The starting design was a 67-residue minibinder that laid two helices against a largely helical surface of its target, an HTH arsR-type domain-containing protein. All structures here were modeled, so every effect on binding is a prediction and none is a measurement.

Target sequence: MNSDNKLILHVQAEDLAELFKTLADPTRVRIIDALAEAELCVCDLAELLNLSPSATSHQLRVLRGNKLVKFRREGKMVYYALDDEHVLGLYSQGLEHINEHTTTK

Starting binder: SDEEIVLAAFAFVDILRRYFRRRAAARARRARRSSAELTPEEQAFLEALQRVAEQLFEEWWRANNNQ

Predicted structure:
Amino acid sequence: MNSDNKLILHVQAEDLAELFKTLADPTRVRIIDALAEAELCVCDLAELLNLSPSATSHQLRVLRGNKLVKFRREGKMVYYALDDEHVLGLYSQGLEHINEHTTTK
Amino acid sequence: SDEEIVLAAFAFVDILRRYFRRRAAARARRARRSSAELTPEEQAFLEALQRVAEQLFEEWWRANNNQ
């Protein structure tokens, strides 16, 4: 087990912890939970979670700004989904940079 | 507030684990396989999230129990 790998994993953990701190909000967790099951429009999300459409739209803007959700247009409808590729990409990019540096030692 | 962060972290790990398992099942169905497996990247990511959530819990516990 390489000590440099342990140090680098600790730095990644700090970045992930900051993500949790930024996103700690019961309503945002409920939205993410719903989107884990299906792609949903604002109205469906609001109804499912017993929130107003305006409150739901606000929370989706926050989540989109943090790149945790994405949307697509289908006709007149806008559907939201998890942007899991972005979150996985951040981890993979961090790991690639660490591996490139560590393996040359 | 720190308690809320810890609870959100574990909830988020559980949500993402369920989401990736659902995606793995869909991949297995398309490939006509009997079992669904997470990718190495998905598994490593979930393990990292789990460790961070556990670290946040340990920090909260120490701060609230005089350790």

The binder's first helix set Ile5, Ala9 and Phe12 against target Phe20, and Ile15 against target Ile32 and Asp33. Farther along, binder Arg18, Tyr19, Arg22 and Arg23 made polar contacts with target Asp33, Ala36, Glu37 and Asp84. The second helix covered a hydrophobic patch that included target Leu16, Phe20, Val87, Leu88 and Tyr91. Each round made replacements in the incumbent, the best design up to that point, and was compared with it.

## Round 1

Binder phenylalanine 20, which rested on target Asp84 and Leu88, was changed to alanine, and glutamine 55, which grazed target Ala13, to glutamate. The pair was predicted to be neutral, and the starting design stayed. Ala20 only brushed Leu88, and Glu55 had no lasting contact. Binder Tyr19 now reached Leu88, perhaps making up for the missing ring, while binder Ala44 left target Tyr91.

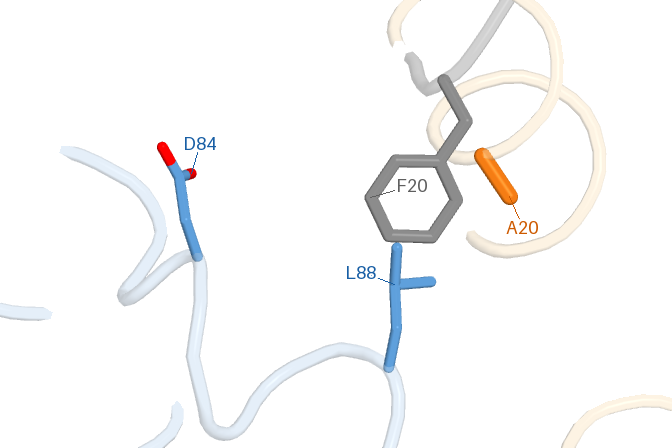
Binder phenylalanine 20 to alanine beside target Asp84 and Leu88, with the old side chain gray, the new one orange and target residues blue. These views use one predicted model apiece and draw its polar contacts as dashes; a bond that most other predictions lack is treated as absent in the text.

## Round 2

In the second helix, binder alanine 48, which touched target Tyr91, was changed to leucine. The variant outperformed the starting design in silico and became the incumbent. Leu48 packed against target Leu16 instead, and binder Phe20 lost touch with target Asp84. The longer nonpolar side chain probably covered hydrophobic surface beyond alanine's reach.

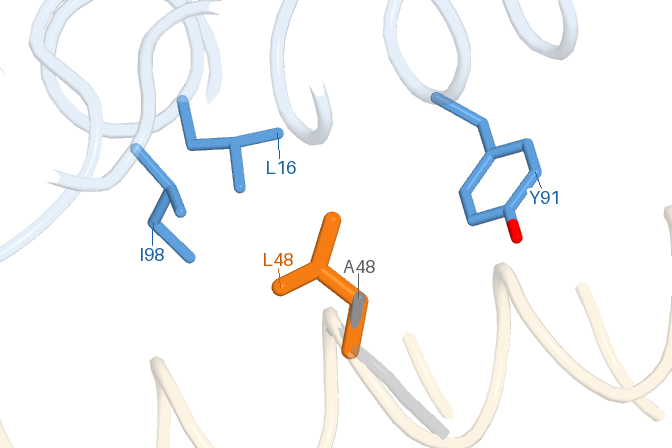
Binder alanine 48 to leucine near target Leu16, Tyr91 and Ile98, with the old binder laid onto the new pose.

## Round 3

Binder tyrosine 19 was changed to asparagine and phenylalanine 45 to leucine. The tyrosine had lain against target Ala36, Leu82 and Asp84, hydrogen bonding to the last, and the phenylalanine against target Leu16, Val87, Leu88 and Tyr91. This combination scored below the incumbent. Asn19 kept the hydrogen bond but no longer packed on Asp84, and Leu45 lost Leu16. Either smaller side chain could have cost buried surface, despite contacts gained by binder Phe12, Phe20 and Arg23.

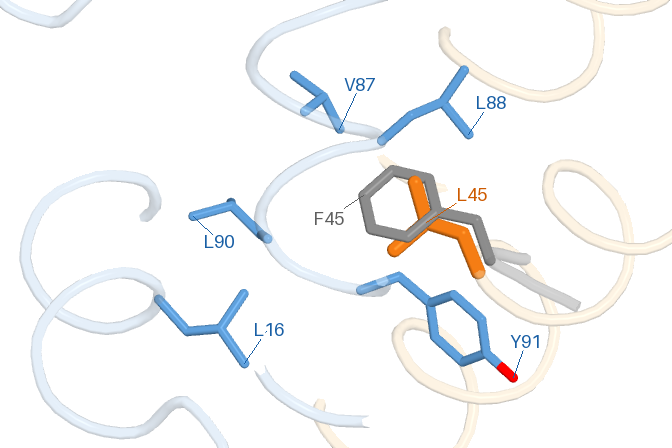
Binder phenylalanine 45 to leucine among target Leu16, Val87, Leu88, Leu90 and Tyr91.

## Round 4

Binder leucine 16, in light contact with target Val87, was changed to serine, and phenylalanine 20, which sat on target Leu88, to arginine. The variant ranked far worse and could not be placed reliably on the target. Bringing polar and charged groups up to a hydrophobic patch may have been the problem, though neither replacement was tested alone.

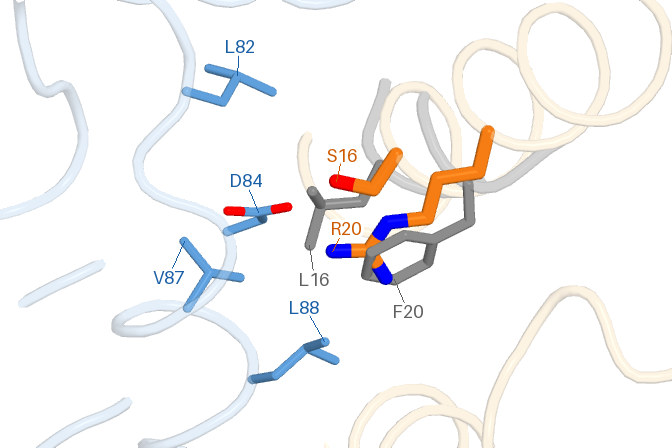
Binder phenylalanine 20 to arginine and leucine 16 to serine, laid onto the earlier pose near target Leu82, Asp84, Val87 and Leu88.

## Round 5

Binder arginine 23, the salt-bridge partner of target Asp84, was changed to glutamate, and leucine 48, which met target Leu16, to glutamine. Together they were predicted to weaken binding greatly. Glu23 made no consistent contact, while Gln48 hydrogen bonded to target Gln12 and packed on it and Tyr91. The new bond apparently could not offset a reversed charge near Asp84, the lost packing on Leu16, or both.

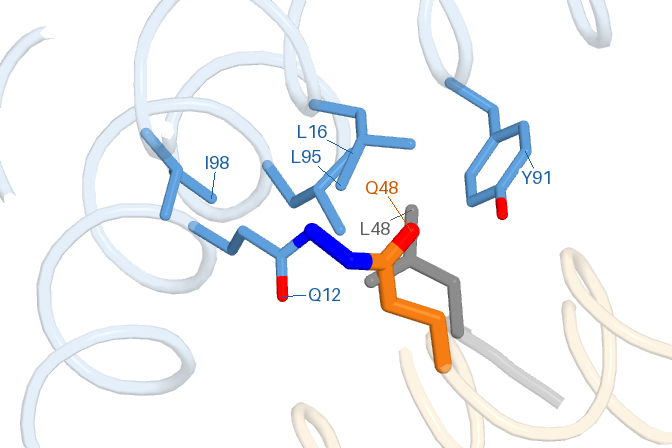
Binder leucine 48 to glutamine near target Gln12, Leu16, Tyr91, Leu95 and Ile98.

## Round 6

Binder glutamate 4, which skimmed target Ala24, was changed to aspartate, and alanine 9, which packed against target Phe20, to glycine. The pair scored above the incumbent, and both replacements were carried forward. Asp4 still skimmed Ala24, and Gly9 made only faint contact with Phe20. The contacts did not explain the gain, and glycine usually makes a helix less stable.

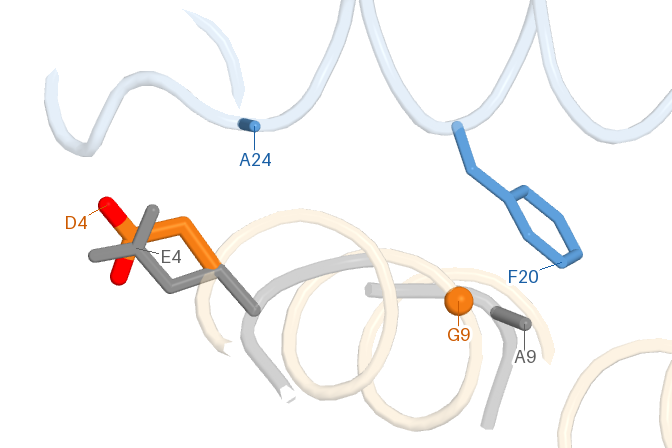
Binder alanine 9 to glycine and glutamate 4 to aspartate beside target Phe20 and Ala24.

## Round 7

Binder isoleucine 15, seated on target Ile32 and Asp33, was changed to tryptophan. This was predicted to be strongly deleterious, and no trustworthy pose emerged. The site probably required a particular side-chain shape that the broad indole ring could not supply.

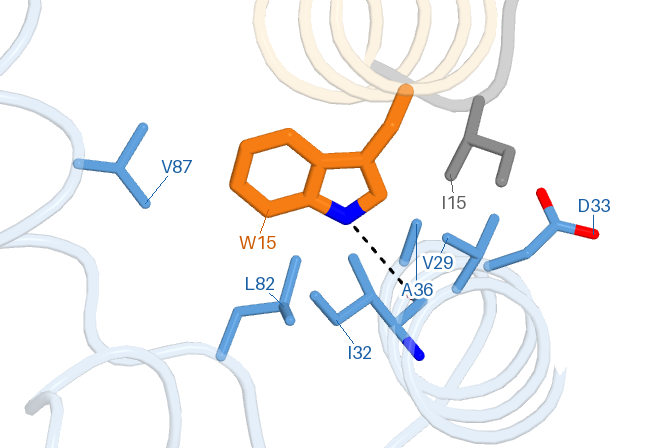
Binder isoleucine 15 to tryptophan near target Val29, Ile32, Asp33, Ala36, Leu82 and Val87.

## Round 8

Binder alanine 8, which in the incumbent nestled against target Leu23 and Ala24, was changed to valine. The variant underperformed by a wide margin in silico. Val8 kept both contacts and added target Val29, and binder Leu48 picked up target Leu9. More contacts did not mean a better fit, likely because the branched side chain crowded a place where the helices ran close together.

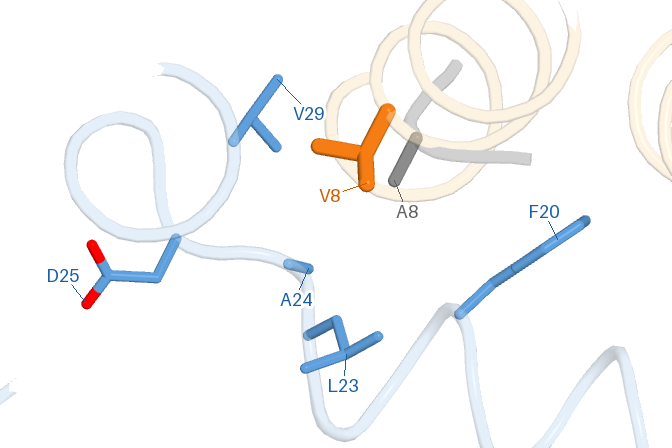
Binder alanine 8 to valine beside target Phe20, Leu23, Ala24, Asp25 and Val29.

## Round 9

Binder alanine 11, which just reached target Val29, was changed to isoleucine. The variant ranked about level with the incumbent and was not kept. Ile11 touched Val29 just as lightly, suggesting an edge position with room to spare and little to bury.

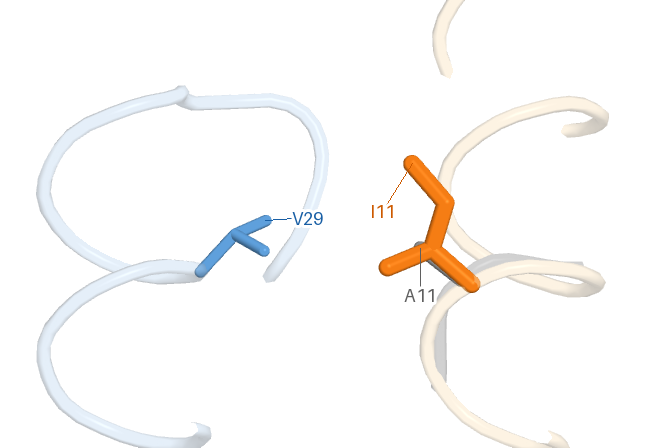
Binder alanine 11 to isoleucine next to target Val29.

## Round 10

Binder alanine 44, which lay on target Tyr91, was changed to proline. The replacement was predicted to be neutral, leaving the incumbent in place. Pro44 held the same contact, and binder Glu42 gained one with target Leu88. Proline was probably tolerated because the position lay near the start of the second helix, where its missing backbone hydrogen matters less.

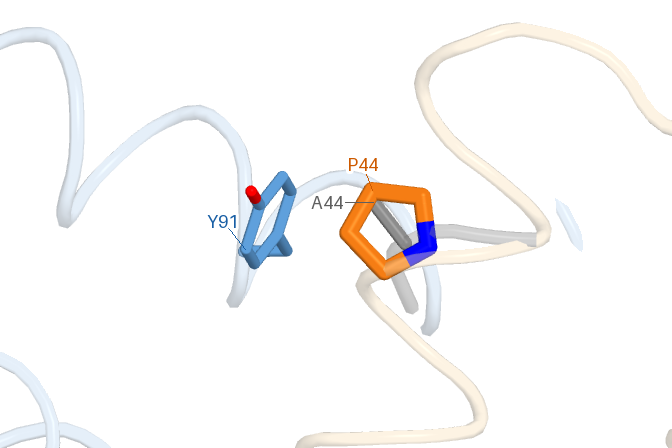
Binder alanine 44 to proline against target Tyr91.

## Round 11

Binder isoleucine 5, packed against target Phe20 and Lys21, was changed to methionine, and arginine 22 to glutamate. The arginine had hydrogen bonded to the backbone of target Ala36 and leaned on target Glu37. The pair scored far below the incumbent. Met5 kept both contacts, but Glu22 lost its hold, and binder Ala8 parted from target Ala24. Glutamate could not donate the hydrogen bond and put a negative charge near Glu37, making it the likelier cause.

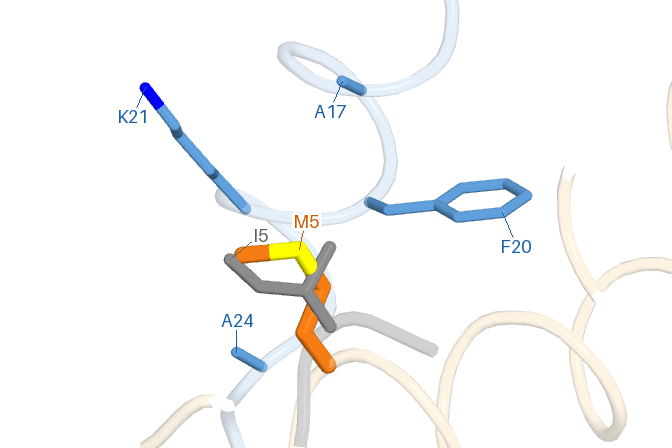
Binder isoleucine 5 to methionine near target Ala17, Phe20, Lys21 and Ala24.

## Round 12

Binder isoleucine 5, still on target Phe20 and Lys21, was changed to glutamine, and phenylalanine 45, on target Leu16, Val87, Leu88 and Tyr91, to tyrosine. The result ranked worse than the incumbent. Gln5 retained its packing and added a hydrogen bond to the backbone of target Ala17, while Tyr45 lost Tyr91. Either new polar group may have been costly to bury in these mostly nonpolar surroundings.

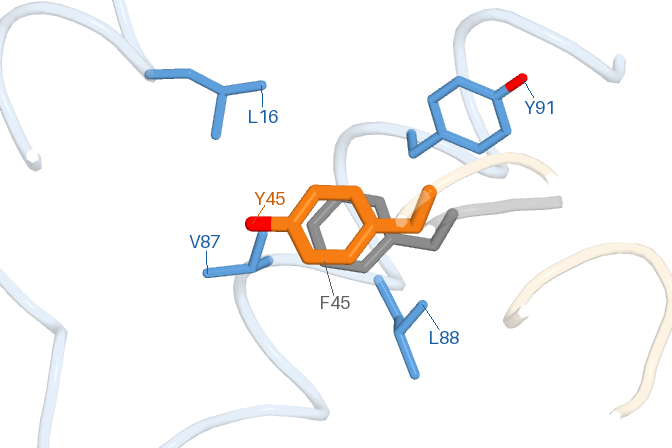
Binder phenylalanine 45 to tyrosine among target Leu16, Val87, Leu88 and Tyr91.

## Round 13

Binder alanine 8, against target Leu23 and Ala24, was changed to isoleucine. This was predicted to weaken binding sharply. Like valine, Ile8 added target Val29. Binder Ile5 came off target Phe20, while binder Phe20 regained target Asp84. Both results at position 8 suggested that extra bulk there disturbed the seating of the first helix.

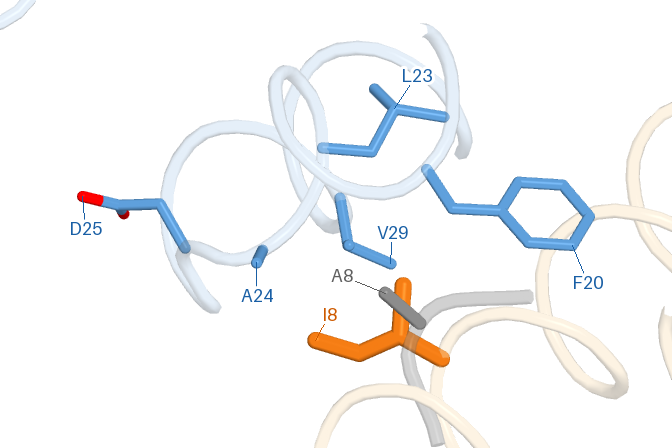
Binder alanine 8 to isoleucine beside target Phe20, Leu23, Ala24, Asp25 and Val29.

## Round 14

Binder isoleucine 5 was changed to lysine and arginine 22 to leucine. The former had touched target Phe20 and Lys21, the latter target Ala36 and Glu37. The variant fell far below the incumbent in silico, and its placement was uncertain. Lys5 may have been repelled by target Lys21, and Leu22 could not supply the arginine's hydrogen bond, so either could have been responsible.

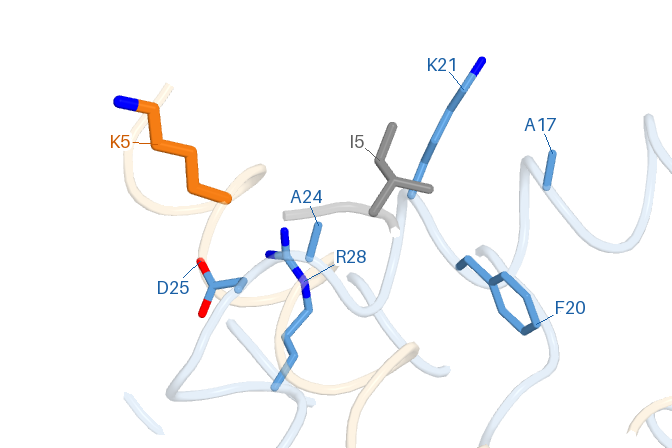
Binder isoleucine 5 to lysine, laid onto the earlier pose near target Ala17, Phe20, Lys21, Ala24, Asp25 and Arg28.

## Round 15

Binder isoleucine 15, on target Ile32 and Asp33, was changed to leucine. The variant ranked far worse. Leu15 touched the same two residues, so the contacts offered no explanation. Since leucine matches isoleucine in size, this result and the tryptophan one suggested a preference for isoleucine's exact shape.

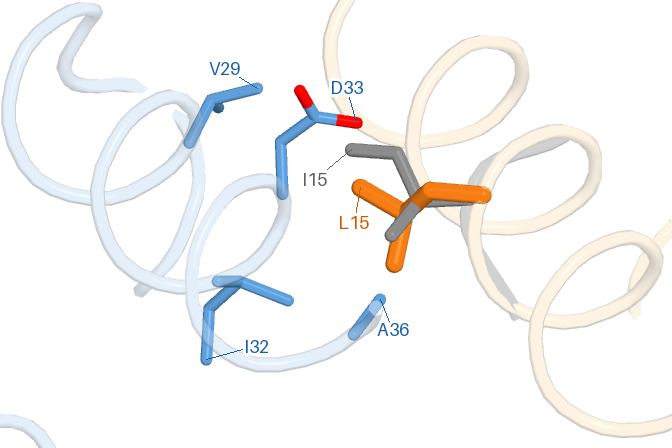
Binder isoleucine 15 to leucine near target Val29, Ile32, Asp33 and Ala36.

## Round 16

Binder isoleucine 5, against target Phe20 and Lys21, was changed to threonine, and phenylalanine 45, against target Leu16, Val87, Leu88 and Tyr91, to leucine. The pair was predicted to strengthen binding and became the incumbent. Thr5 kept both contacts, perhaps because it branches as isoleucine does, and Leu45 kept all but Leu16. The contacts did not reveal which helped. Leu45 had also appeared in round 3, so Asn19 now looked the likelier liability there.

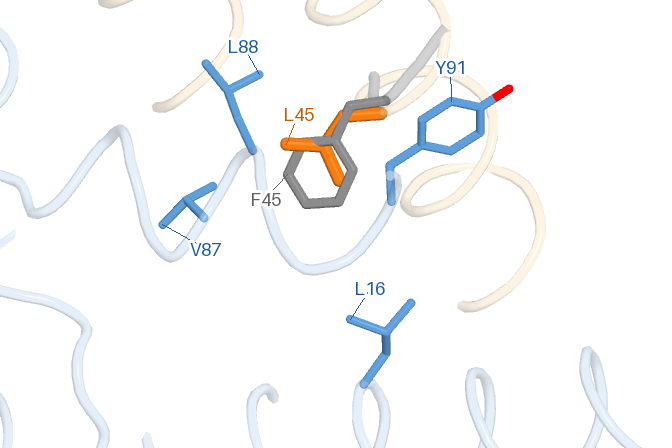
Binder phenylalanine 45 to leucine beside target Leu16, Val87, Leu88 and Tyr91.

## Round 17

Binder arginine 18 was changed to histidine, and phenylalanine 20, on target Leu88, to isoleucine. The arginine had formed salt bridges with target Asp33 and Glu37 and a hydrogen bond to the Asp33 backbone. The combination was predicted to be highly deleterious and gave no dependable pose. Histidine, shorter and mostly uncharged, probably could not span the two acids. Position 20 had accepted alanine in round 1, although a contribution from Ile20 could not be excluded.

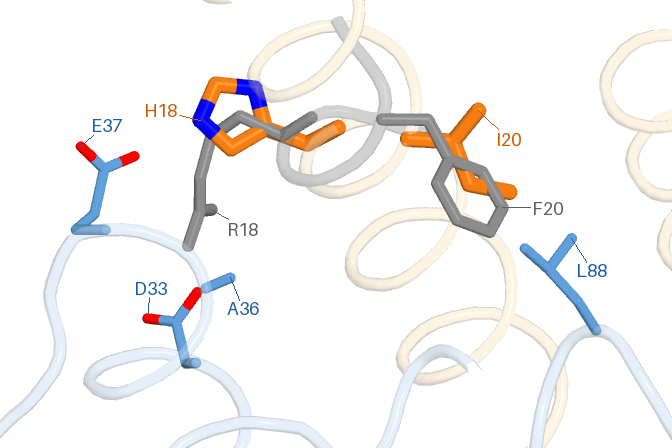
Binder arginine 18 to histidine and phenylalanine 20 to isoleucine, laid onto the earlier pose near target Asp33, Ala36, Glu37 and Leu88.

## Round 18

Binder arginine 22, which engaged target Ala36 and Glu37, was changed to valine, and glutamate 41, at the fringe of target Leu88 and Ser92, to phenylalanine. The variant scored far below the incumbent. Phe41 packed on target Tyr91, but Val22 found no stable partner. Every variant lacking Arg22 had fallen steeply, which pointed to that loss, though each carried a second replacement.

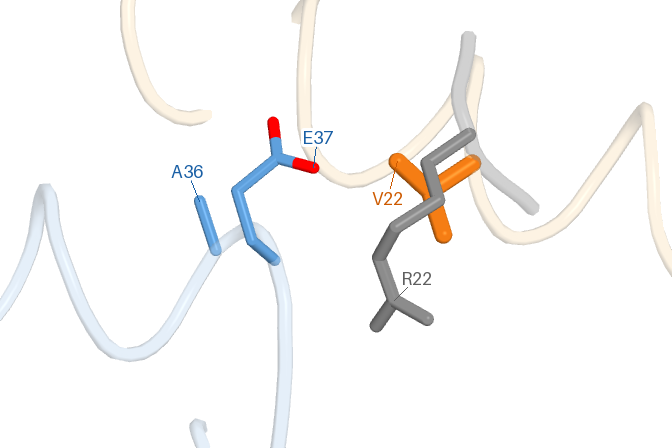
Binder arginine 22 to valine near target Ala36 and Glu37.

## The best design

The incumbent from round 16 was the best overall, ranking far better than the start with a confidently predicted interface. It carried glutamate 4 to aspartate, isoleucine 5 to threonine, alanine 9 to glycine, phenylalanine 45 to leucine and alanine 48 to leucine.

Final binder: SDEDTVLAGFAFVDILRRYFRRRAAARARRARRSSAELTPEEQALLELLQRVAEQLFEEWWRANNNQ

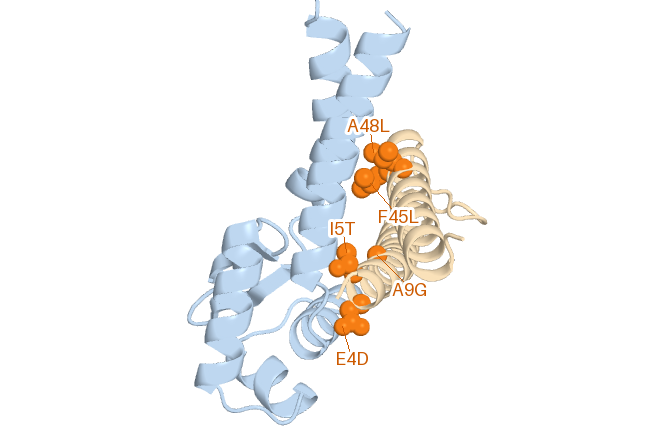
The whole final complex, with the target pale blue, the binder pale orange and side chains that differ from the start as orange spheres.

## What the predictions favor

On the first helix, the predictions favor alanine at binder position 8, facing target Leu23 and Ala24, and isoleucine at 15, facing target Ile32 and Asp33. Branched bulk at 8, and leucine or tryptophan at 15, are best avoided. Asp4, Thr5 and Gly9 were favored only as members of pairs.

At the target's acidic edge, they favor keeping binder Arg18 for Asp33 and Glu37, Arg22 for the Ala36 backbone, and Tyr19 and Arg23 for Asp84. This evidence came from paired replacements, but it argues against shortening these side chains or making them acidic.

On the hydrophobic patch, they favor nonpolar side chains, most clearly binder Leu48 against target Leu16, with Leu45 fitting against target Val87, Leu88 and Tyr91. Binder Phe12, Leu49, Val52 and Leu56 also carried the modeled interface but were never varied, while positions 11 and 44 tolerated the replacements tried. Variants that brought polar groups to this patch ranked worse, even when they gained a hydrogen bond.